Interviewer: How does the starting nanobody sit on its target, an HPr family phosphocarrier protein from Oscillospiraceae?

The target: MIQKVKIAGVQQIKALVDAACGLDSDVGVHDANGEIADAKSILGILRLDYSRPVQIVSENERALRICVRAVTA

The starting binder: EVQLVESGGGLVQPGRSLTLSCAASGFSVDDVYTGWYRQAPGKQRELVAAILGGSTEYADSVKGRFTISRDNAKNSIYLQMNSLRPEDTALYYCAALVDEDNPPQRYWGQGTQVTVSS

Structure prediction before any mutation:
Amino acid sequence: MIQKVKIAGVQQIKALVDAACGLDSDVGVHDANGEIADAKSILGILRLDYSRPVQIVSENERALRICVRAVTA
Amino acid sequence: EVQLVESGGGLVQPGRSLTLSCAASGFSVDDVYTGWYRQAPGKQRELVAAILGGSTEYADSVKGRFTISRDNAKNSIYLQMNSLRPEDTALYYCAALVDEDNPPQRYWGQGTQVTVSS
């Protein structure tokens, strides 16, 4: 399951990482350049390009909704 | 204006230590993602350490040897490099994802050279 989101600030990135770290399920983030990071990894997340929308990806629908809500809140 | 200025590079012997500094201006280092990249000759730039808030993370190649830290009073980021090896030879860049209106933008310094050679 995939949700495309536009990141408007570093606090949204921080909220995404915090939300993902609170979950048992895996959550991925894919940027428009094809780079992939574990949403639980600050090393991976720093590498991504946020100038364009990113895709939040999870096999768990609830985990996806929690992470998307954290970014959009 | 966002600016990052690295310093502290040099020529050191294997097994020695070196501390890199990154002075930031135009933003507070407290609230942004910052990290250190390096680029060895003929290789792609790689992210070796990152810090956000109270959390740090390191590439496996440097874990246990390198420590990233932040000094909010000096608005600076540091990389403590211990047990240096010849393969750590690279141009080291400080980078930050900085909040502008949107989206976050990555900024780089000009780099500081670290050479580890016997």

Designer: Every structure and binding outcome here is computed, not measured. Numbering runs sequentially along each chain, without an antibody scheme. The binder's Tyr33 in CDR1, Leu47 in the framework and Ala50 in CDR2 cover a hydrophobic patch around target Ile42, Leu43 and Leu46. Binder Glu57 hydrogen-bonds to the start of that helix, while CDR3 reaches the target loops around Ala8 and Tyr50.

Interviewer: Binder Tyr33 rests on target Ile13, Ile42, Ile45 and Leu46, and Asp99 hydrogen-bonds to target Val10's backbone. Does Tyr33Trp + Asp99Phe weaken the interaction?

Designer: Yes, it is predicted to, and no reliable pose emerges. Two larger side chains may crowd the interface.

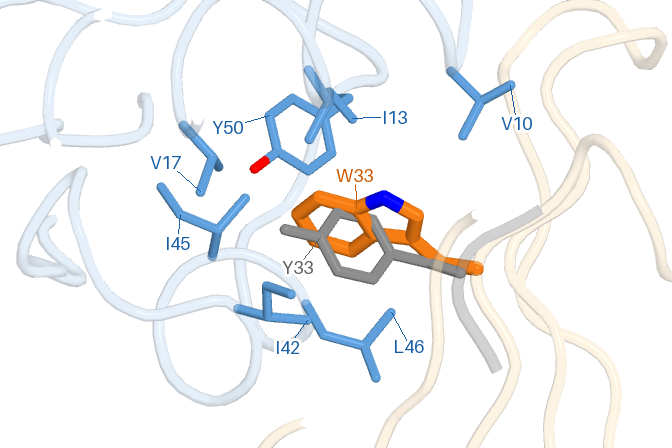
Tyr33Trp near target Ile13, Ile42 and Leu46, with the old side chain gray, the new one orange and target residues blue. Throughout, dashed lines are the polar contacts of just the one model drawn; some don't hold up in repeat predictions, and the text doesn't count them.

Interviewer: Binder Ser55 only grazes target Ile42, and Asn102 touches target Ala8. What's Ser55Arg + Asn102Tyr likely to do to binding?

Designer: Enhance it greatly, by prediction, making this mutant the current lead. Arg55 lies along target Val17, Cys21 and Ile42 and forms a salt bridge with Asp18. Tyr102 covers target Lys6, Ile7 and Ala8 and hydrogen-bonds to Ser51's backbone. Both plausibly help by reaching surface the shorter residues miss.

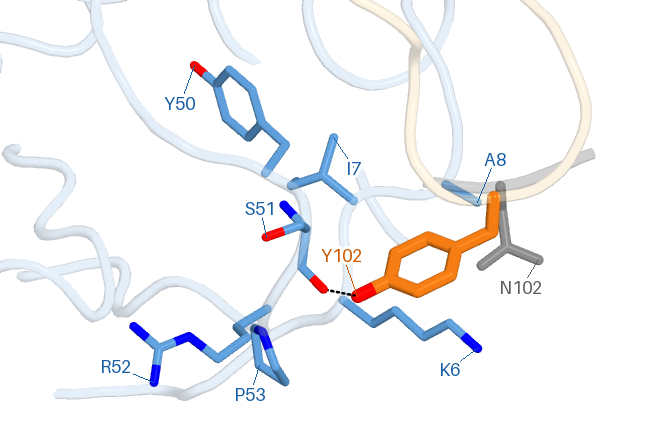
Asn102Tyr beside target Lys6, Ile7, Ala8 and Ser51.

Interviewer: Would swapping that salt-bridging arginine and loop-covering tyrosine, Arg55Tyr + Tyr102Arg, hurt how the binder sticks?

Designer: Yes, it's predicted to hurt. Tyr55 keeps the packing but offers target Asp18 only a hydrogen bond, and Arg102 scarcely reaches target Ala8. Charge and ring each seem better suited to their previous sites.

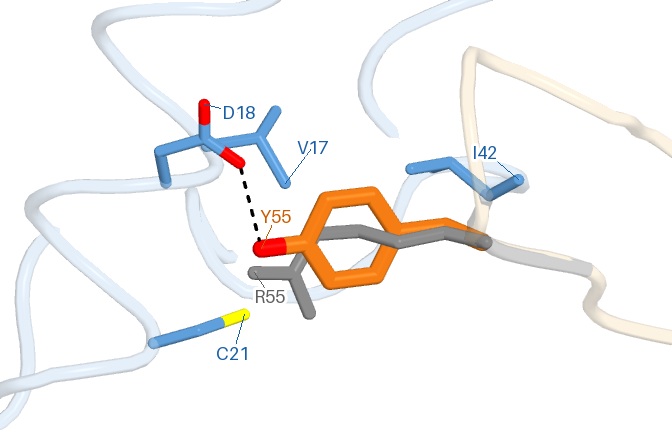
Arg55Tyr against target Val17, Asp18, Cys21 and Ile42.

Interviewer: Binder Ala50 touches target Ile42 and Leu43, Gly53 skims target Lys14, and Glu57 bonds to target Ser41 and the Ile42 and Leu43 backbone. Would Ala50Ile + Gly53Asp + Glu57Phe help or hurt?

Designer: Hurt badly, in the prediction, with no dependable pose. Phenylalanine cannot make glutamate's hydrogen bonds, and isoleucine may overfill alanine's space.

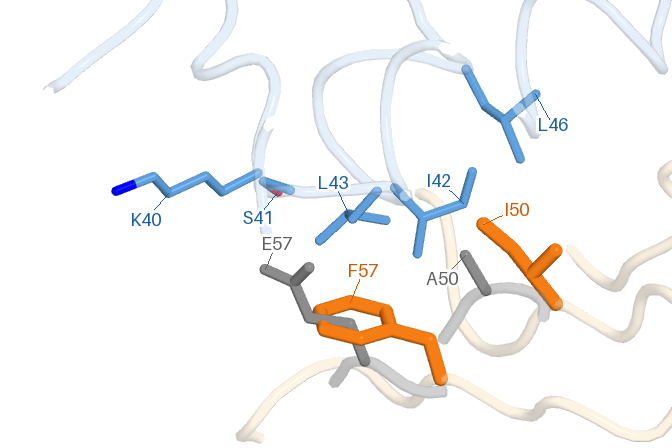
Glu57Phe and Ala50Ile near target Ser41, Ile42 and Leu43.

Interviewer: Does Gly53Ala + Arg106Pro weaken the interaction? Binder Gly53 has just that glancing contact, while Arg106 hydrogen-bonds to the backbone of target Leu46 and Leu48.

Designer: Yes, predicted binding falls sharply, and the pose is uncertain. Proline cannot donate those bonds, and either mutation could strain its loop.

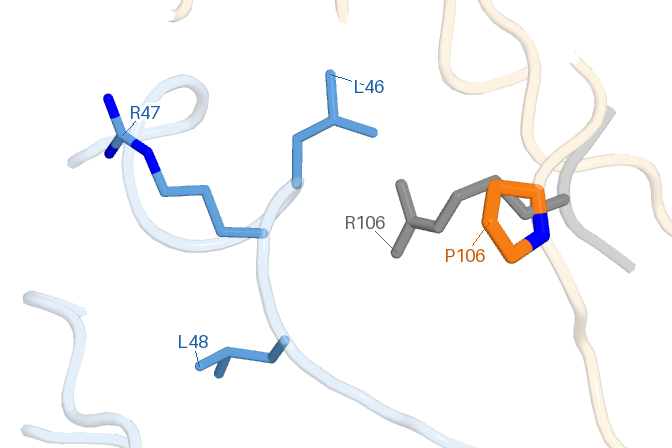
Arg106Pro laid onto the earlier design's pose, beside target Leu46, Arg47 and Leu48.

Interviewer: Binder Tyr33 covers the hydrophobic patch, now also bonding to target backbone at Ile42 and Leu46, and Asp99 sits on target Gly9 and Val10. What's Tyr33Leu + Asp99Gln likely to do?

Designer: Enhance predicted binding, so this becomes the current lead. Leu33 meets target Ile42, Ile45 and Leu46, and Gln99 bonds to the backbone of target Ala8 and Val10. Binder Asp31, Leu52 and Leu97 also gain contacts, so the smaller leucine may let the surfaces settle together, though neither mutation is isolated.

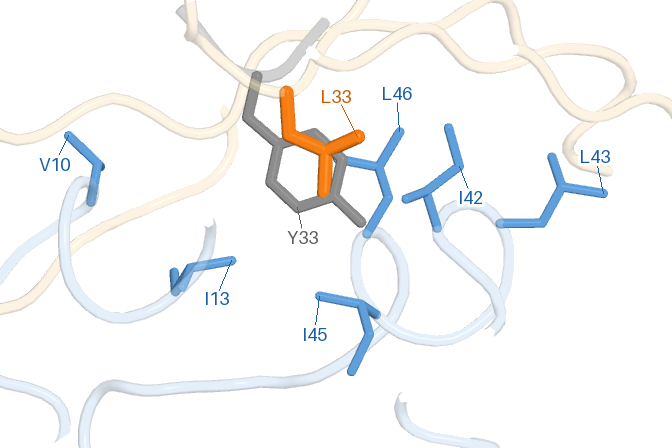
Tyr33Leu among target Ile13, Ile42, Ile45 and Leu46.

Interviewer: Binder Thr56 hardly meets target Ile42, and Gln99 makes those backbone bonds. Would Thr56Leu + Gln99Ile hurt?

Designer: Yes, it's expected to. Leu56 stays peripheral. Ile99 nestles against target Ile7, Ala8, Gly9, Ile13 and Tyr50, but that packing apparently cannot replace polar bonds to an exposed backbone.

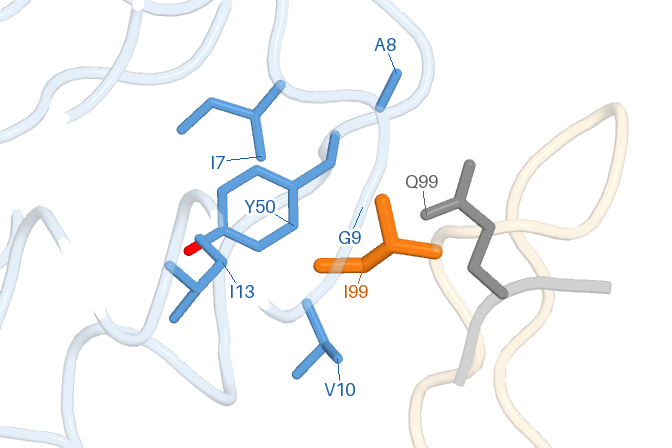
Gln99Ile near target Ile7, Ala8, Gly9, Ile13 and Tyr50.

Interviewer: Would Thr34Ser + Gln99Asp help or hurt? It changes the same glutamine, plus a binder threonine that only brushes target Leu46.

Designer: Neither, really, as computed, so the current lead stays. Ser34 remains marginal, and Asp99 keeps the bond to target Val10's backbone. Either polar residue seems adequate at 99.

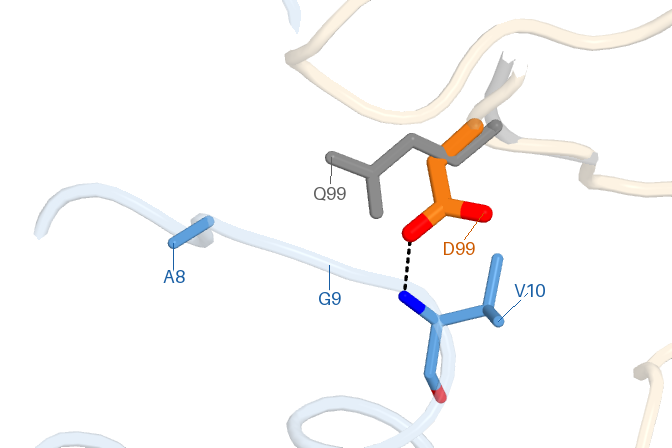
Gln99Asp beside target Ala8, Gly9 and Val10.

Interviewer: Binder Val98 grazes target Val10, Pro103 rests on target Tyr50 and Ser51, and Arg106 bonds to target backbone from Leu46 to Leu48. Does Val98Tyr + Pro103His + Arg106Asp weaken the interaction?

Designer: Yes, severely, in the model. None of the new residues keeps a steady contact, and binder Gln99 and Pro104 lose contacts too. Aspartate probably suits the backbone carbonyls poorly, though all three mutations could unsettle CDR3.

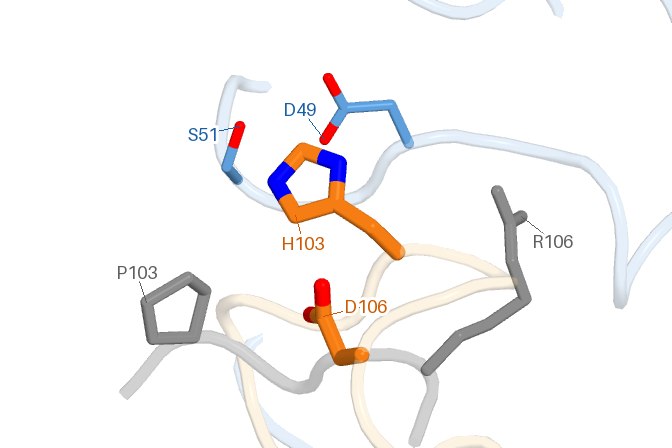
Arg106Asp and Pro103His near target Asp49 and Ser51, with the old binder laid onto the new pose.

Interviewer: Binder Ala50 and Glu57 sit on target Ile42 and Leu43, and Leu52 spans target Lys14, Val17 and Ile42. What's Ala50Tyr + Leu52Tyr + Glu57Val likely to do?

Designer: Greatly diminish predicted binding, leaving no trustworthy pose. Lost glutamate bonds and crowding at binder position 50 are plausible causes.

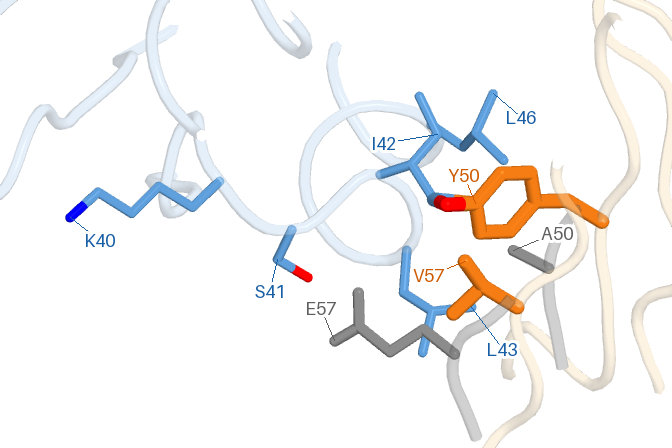
Glu57Val and Ala50Tyr near target Ser41, Ile42, Leu43 and Leu46.

Interviewer: Binder Ile51 scarcely touches target Ile42, while Leu97 contacts target Ile13 and Tyr50. Would Ile51Val + Leu97Tyr hurt?

Designer: Yes, it's predicted to hurt. Val51 stays marginal. Tyr97 bonds to target backbone at Leu46 and Leu48, but binder Gln99 loses its bonds to target Ala8 and Val10. The ring may push CDR3 out of position.

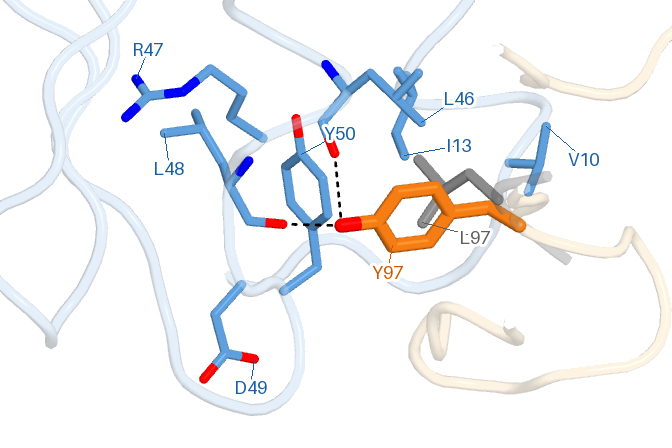
Leu97Tyr among target Ile13, Leu46, Leu48 and Tyr50.

Interviewer: With binder Leu52 on target Lys14, Val17 and Ile42, and Pro103 on target Tyr50 and Ser51, would Leu52Trp + Pro103Asn help or hurt?

Designer: Neither, by prediction, and it isn't kept. Asn103 retains proline's partners. Trp52 gains target Val10 and Ile13, but binder Arg55 leaves target Val17 and Cys21, so gains and losses may cancel.

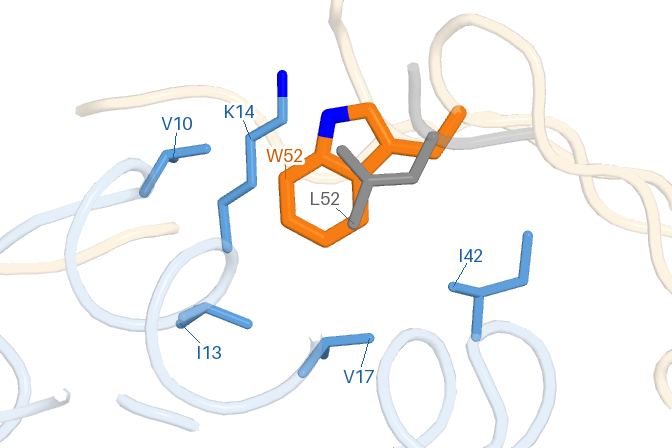
Leu52Trp against target Val10, Ile13, Lys14 and Ile42.

Interviewer: Binder Asp31 touches target Lys14, and Glu57 bonds to target Ser41 and the following backbone. Does Asp31Gln + Glu57Trp weaken the interaction?

Designer: Yes, the computed loss is large, with no settled pose. A carboxylate suits the exposed backbone NH groups at a helix's start, and bulky tryptophan probably cannot substitute. Losing charge near target Lys14 may also matter.

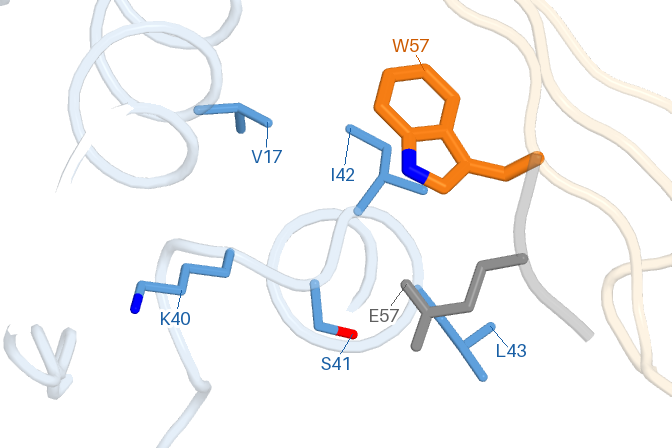
Glu57Trp beside target Ser41, Ile42 and Leu43.

Interviewer: What's Leu52Phe + Glu57Lys + Tyr102Pro likely to do? It replaces that helix-capping glutamate, the leucine on target Lys14 and Val17, and the tyrosine on target Lys6 and Ala8.

Designer: Diminish binding, the prediction says. Phe52 reaches target Val10 and Ile13, but Lys57 lies against the helix without hydrogen bonds, and Pro102 keeps only target Ala8. Either loss could be responsible.

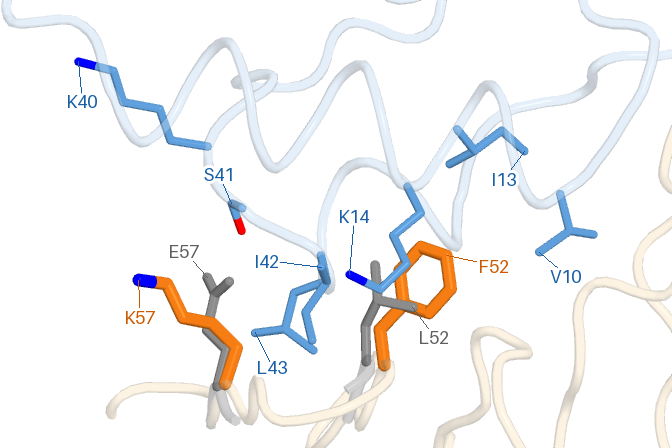
Glu57Lys and Leu52Phe near target Ile13, Lys14, Ser41 and Ile42.

Interviewer: Would Glu57Phe + Tyr102Leu + Pro103Phe hurt? That changes the binder's helix cap, its contact with target Lys6 and Ala8, and its contact with target Tyr50 and Ser51.

Designer: Yes, it's predicted to hurt a great deal. Both phenylalanines keep the old packing partners, but the cap's hydrogen bonds vanish and Leu102 only skims the target. Hydrophobic contact alone seems insufficient at 57.

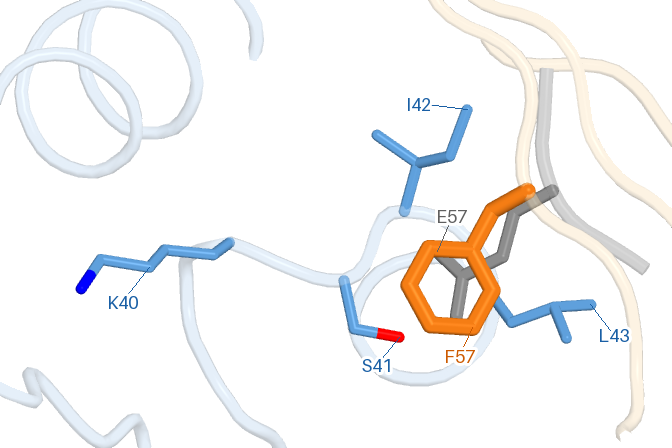
Glu57Phe against target Lys40, Ser41, Ile42 and Leu43.

Interviewer: Would Ile51Val + Leu52Tyr + Pro103Arg help or hurt? Binder Ile51 is marginal, Leu52 meets target Lys14, Val17 and Ile42, and Pro103 meets target Tyr50 and Ser51.

Designer: Neither, really, in the model, so the current lead stands. Tyr52 bonds to target backbone at Val10 and Lys14, and Arg103 makes a backbone-to-backbone bond with target Ala8. Binder Tyr102 and Arg106 lose some packing, perhaps offsetting that.

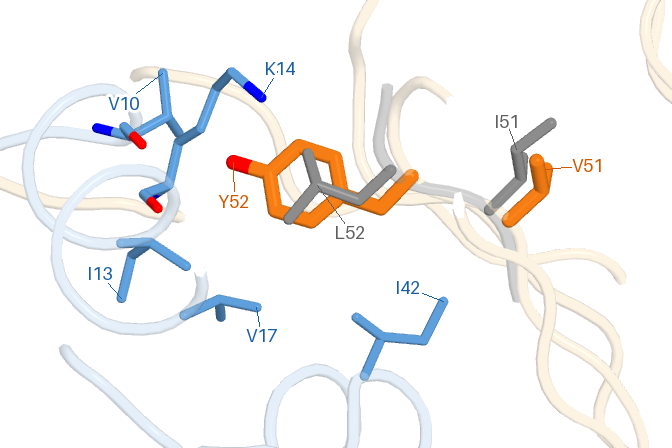
Leu52Tyr and Ile51Val near target Val10, Lys14 and Ile42.

Interviewer: Binder Thr34 brushes target Leu46, Gln99 bonds to target Ala8 and Val10, and Pro103 still meets target Tyr50 and Ser51. Does Thr34Ala + Gln99Asp + Pro103Ile weaken the interaction?

Designer: No, the predicted interaction tightens, and this becomes the current lead. Ala34 stays marginal, Asp99 bonds to target Val10's backbone, and Ile103 touches target Ser51. Packing shifts around binder Leu33, Leu97 and Pro104, but the contacts don't clearly explain the gain.

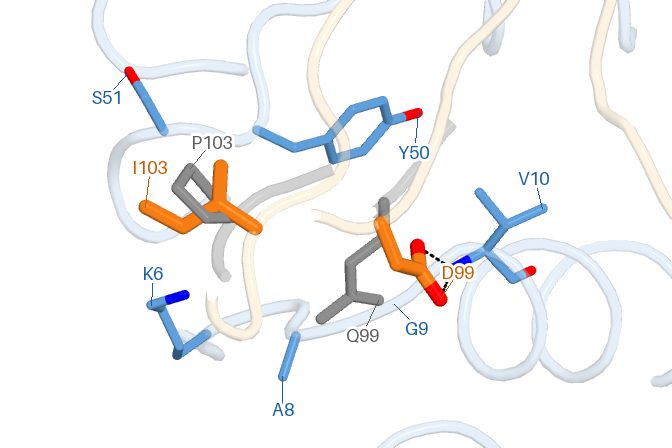
Gln99Asp and Pro103Ile beside target Gly9, Val10, Tyr50 and Ser51.

Interviewer: Binder Leu33 now rests on target Ile13 and Leu46, Leu52 on target Lys14, Val17 and Ile42, and Glu57 still caps the helix. What's Leu33Gln + Leu52Phe + Glu57Thr likely to do?

Designer: Sharply diminish modelled binding, with no reliable pose. Glutamine brings polarity to a hydrophobic patch, and threonine is probably too short to cap the helix from there.

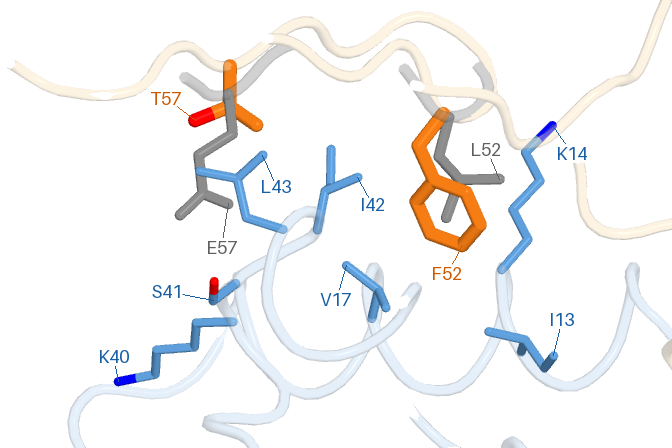
Leu52Phe and Glu57Thr near target Lys14, Val17, Ser41 and Ile42.

Interviewer: Binder Leu97 touches target Leu46 and Tyr50, and Asp99 holds target Val10's backbone. Would Leu97Val + Asp99Met hurt?

Designer: Yes, it's expected to. Val97 touches target Val10 instead, and Met99 meets target Ala8 without a hydrogen bond. Shorter reach and lost polarity may both contribute.

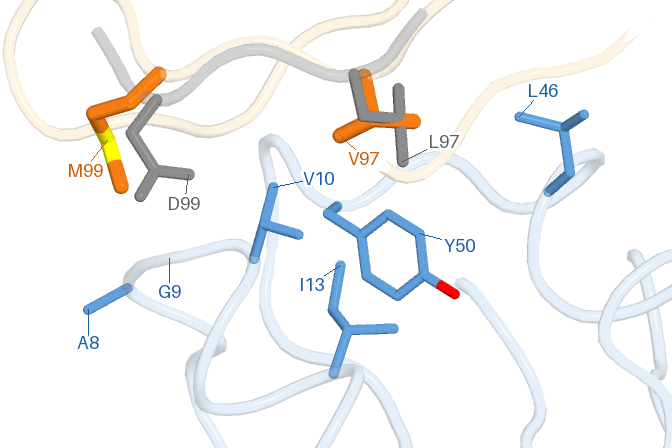
Leu97Val and Asp99Met among target Ala8, Val10, Leu46 and Tyr50.

Interviewer: Which design ranks best overall?

Designer: The one carrying Tyr33Leu + Thr34Ala + Ser55Arg + Asn102Tyr + Pro103Ile, with aspartate at 99 as in the start. Its predicted binding is far better than the starting design's, and its interface is confidently modelled.

Its sequence: EVQLVESGGGLVQPGRSLTLSCAASGFSVDDVLAGWYRQAPGKQRELVAAILGGRTEYADSVKGRFTISRDNAKNSIYLQMNSLRPEDTALYYCAALVDEDYIPQRYWGQGTQVTVSS

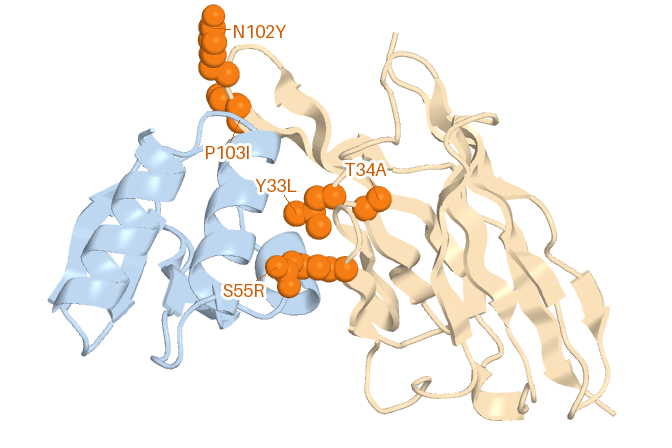
The final complex, target pale blue and binder pale orange, with side chains that differ from the start as orange spheres.

Interviewer: What does this target want from a binder?

Designer: The predictions favor modest hydrophobic side chains at binder positions 33, 47, 50 and 97, covering target Ile13, Ile42, Leu43, Leu46 and Tyr50. Around them they favor polar anchors: Glu57 capping the helix, Arg55 pairing with target Asp18, aspartate or glutamine at 99 for target Val10's backbone, and Arg106 for the backbone of target Leu46 and Leu48. Binder Tyr102 and Pro104 cover the loop around target Ala8, while binder positions 52 and 103 appear more tolerant.

Because the mutations come in combinations, individual roles remain inferences. Still, the predictions argue against replacing binder Glu57, Tyr102 or Arg106, enlarging Ala50, or making position 99 hydrophobic. Extra packing does not appear to repay the loss of those polar anchors.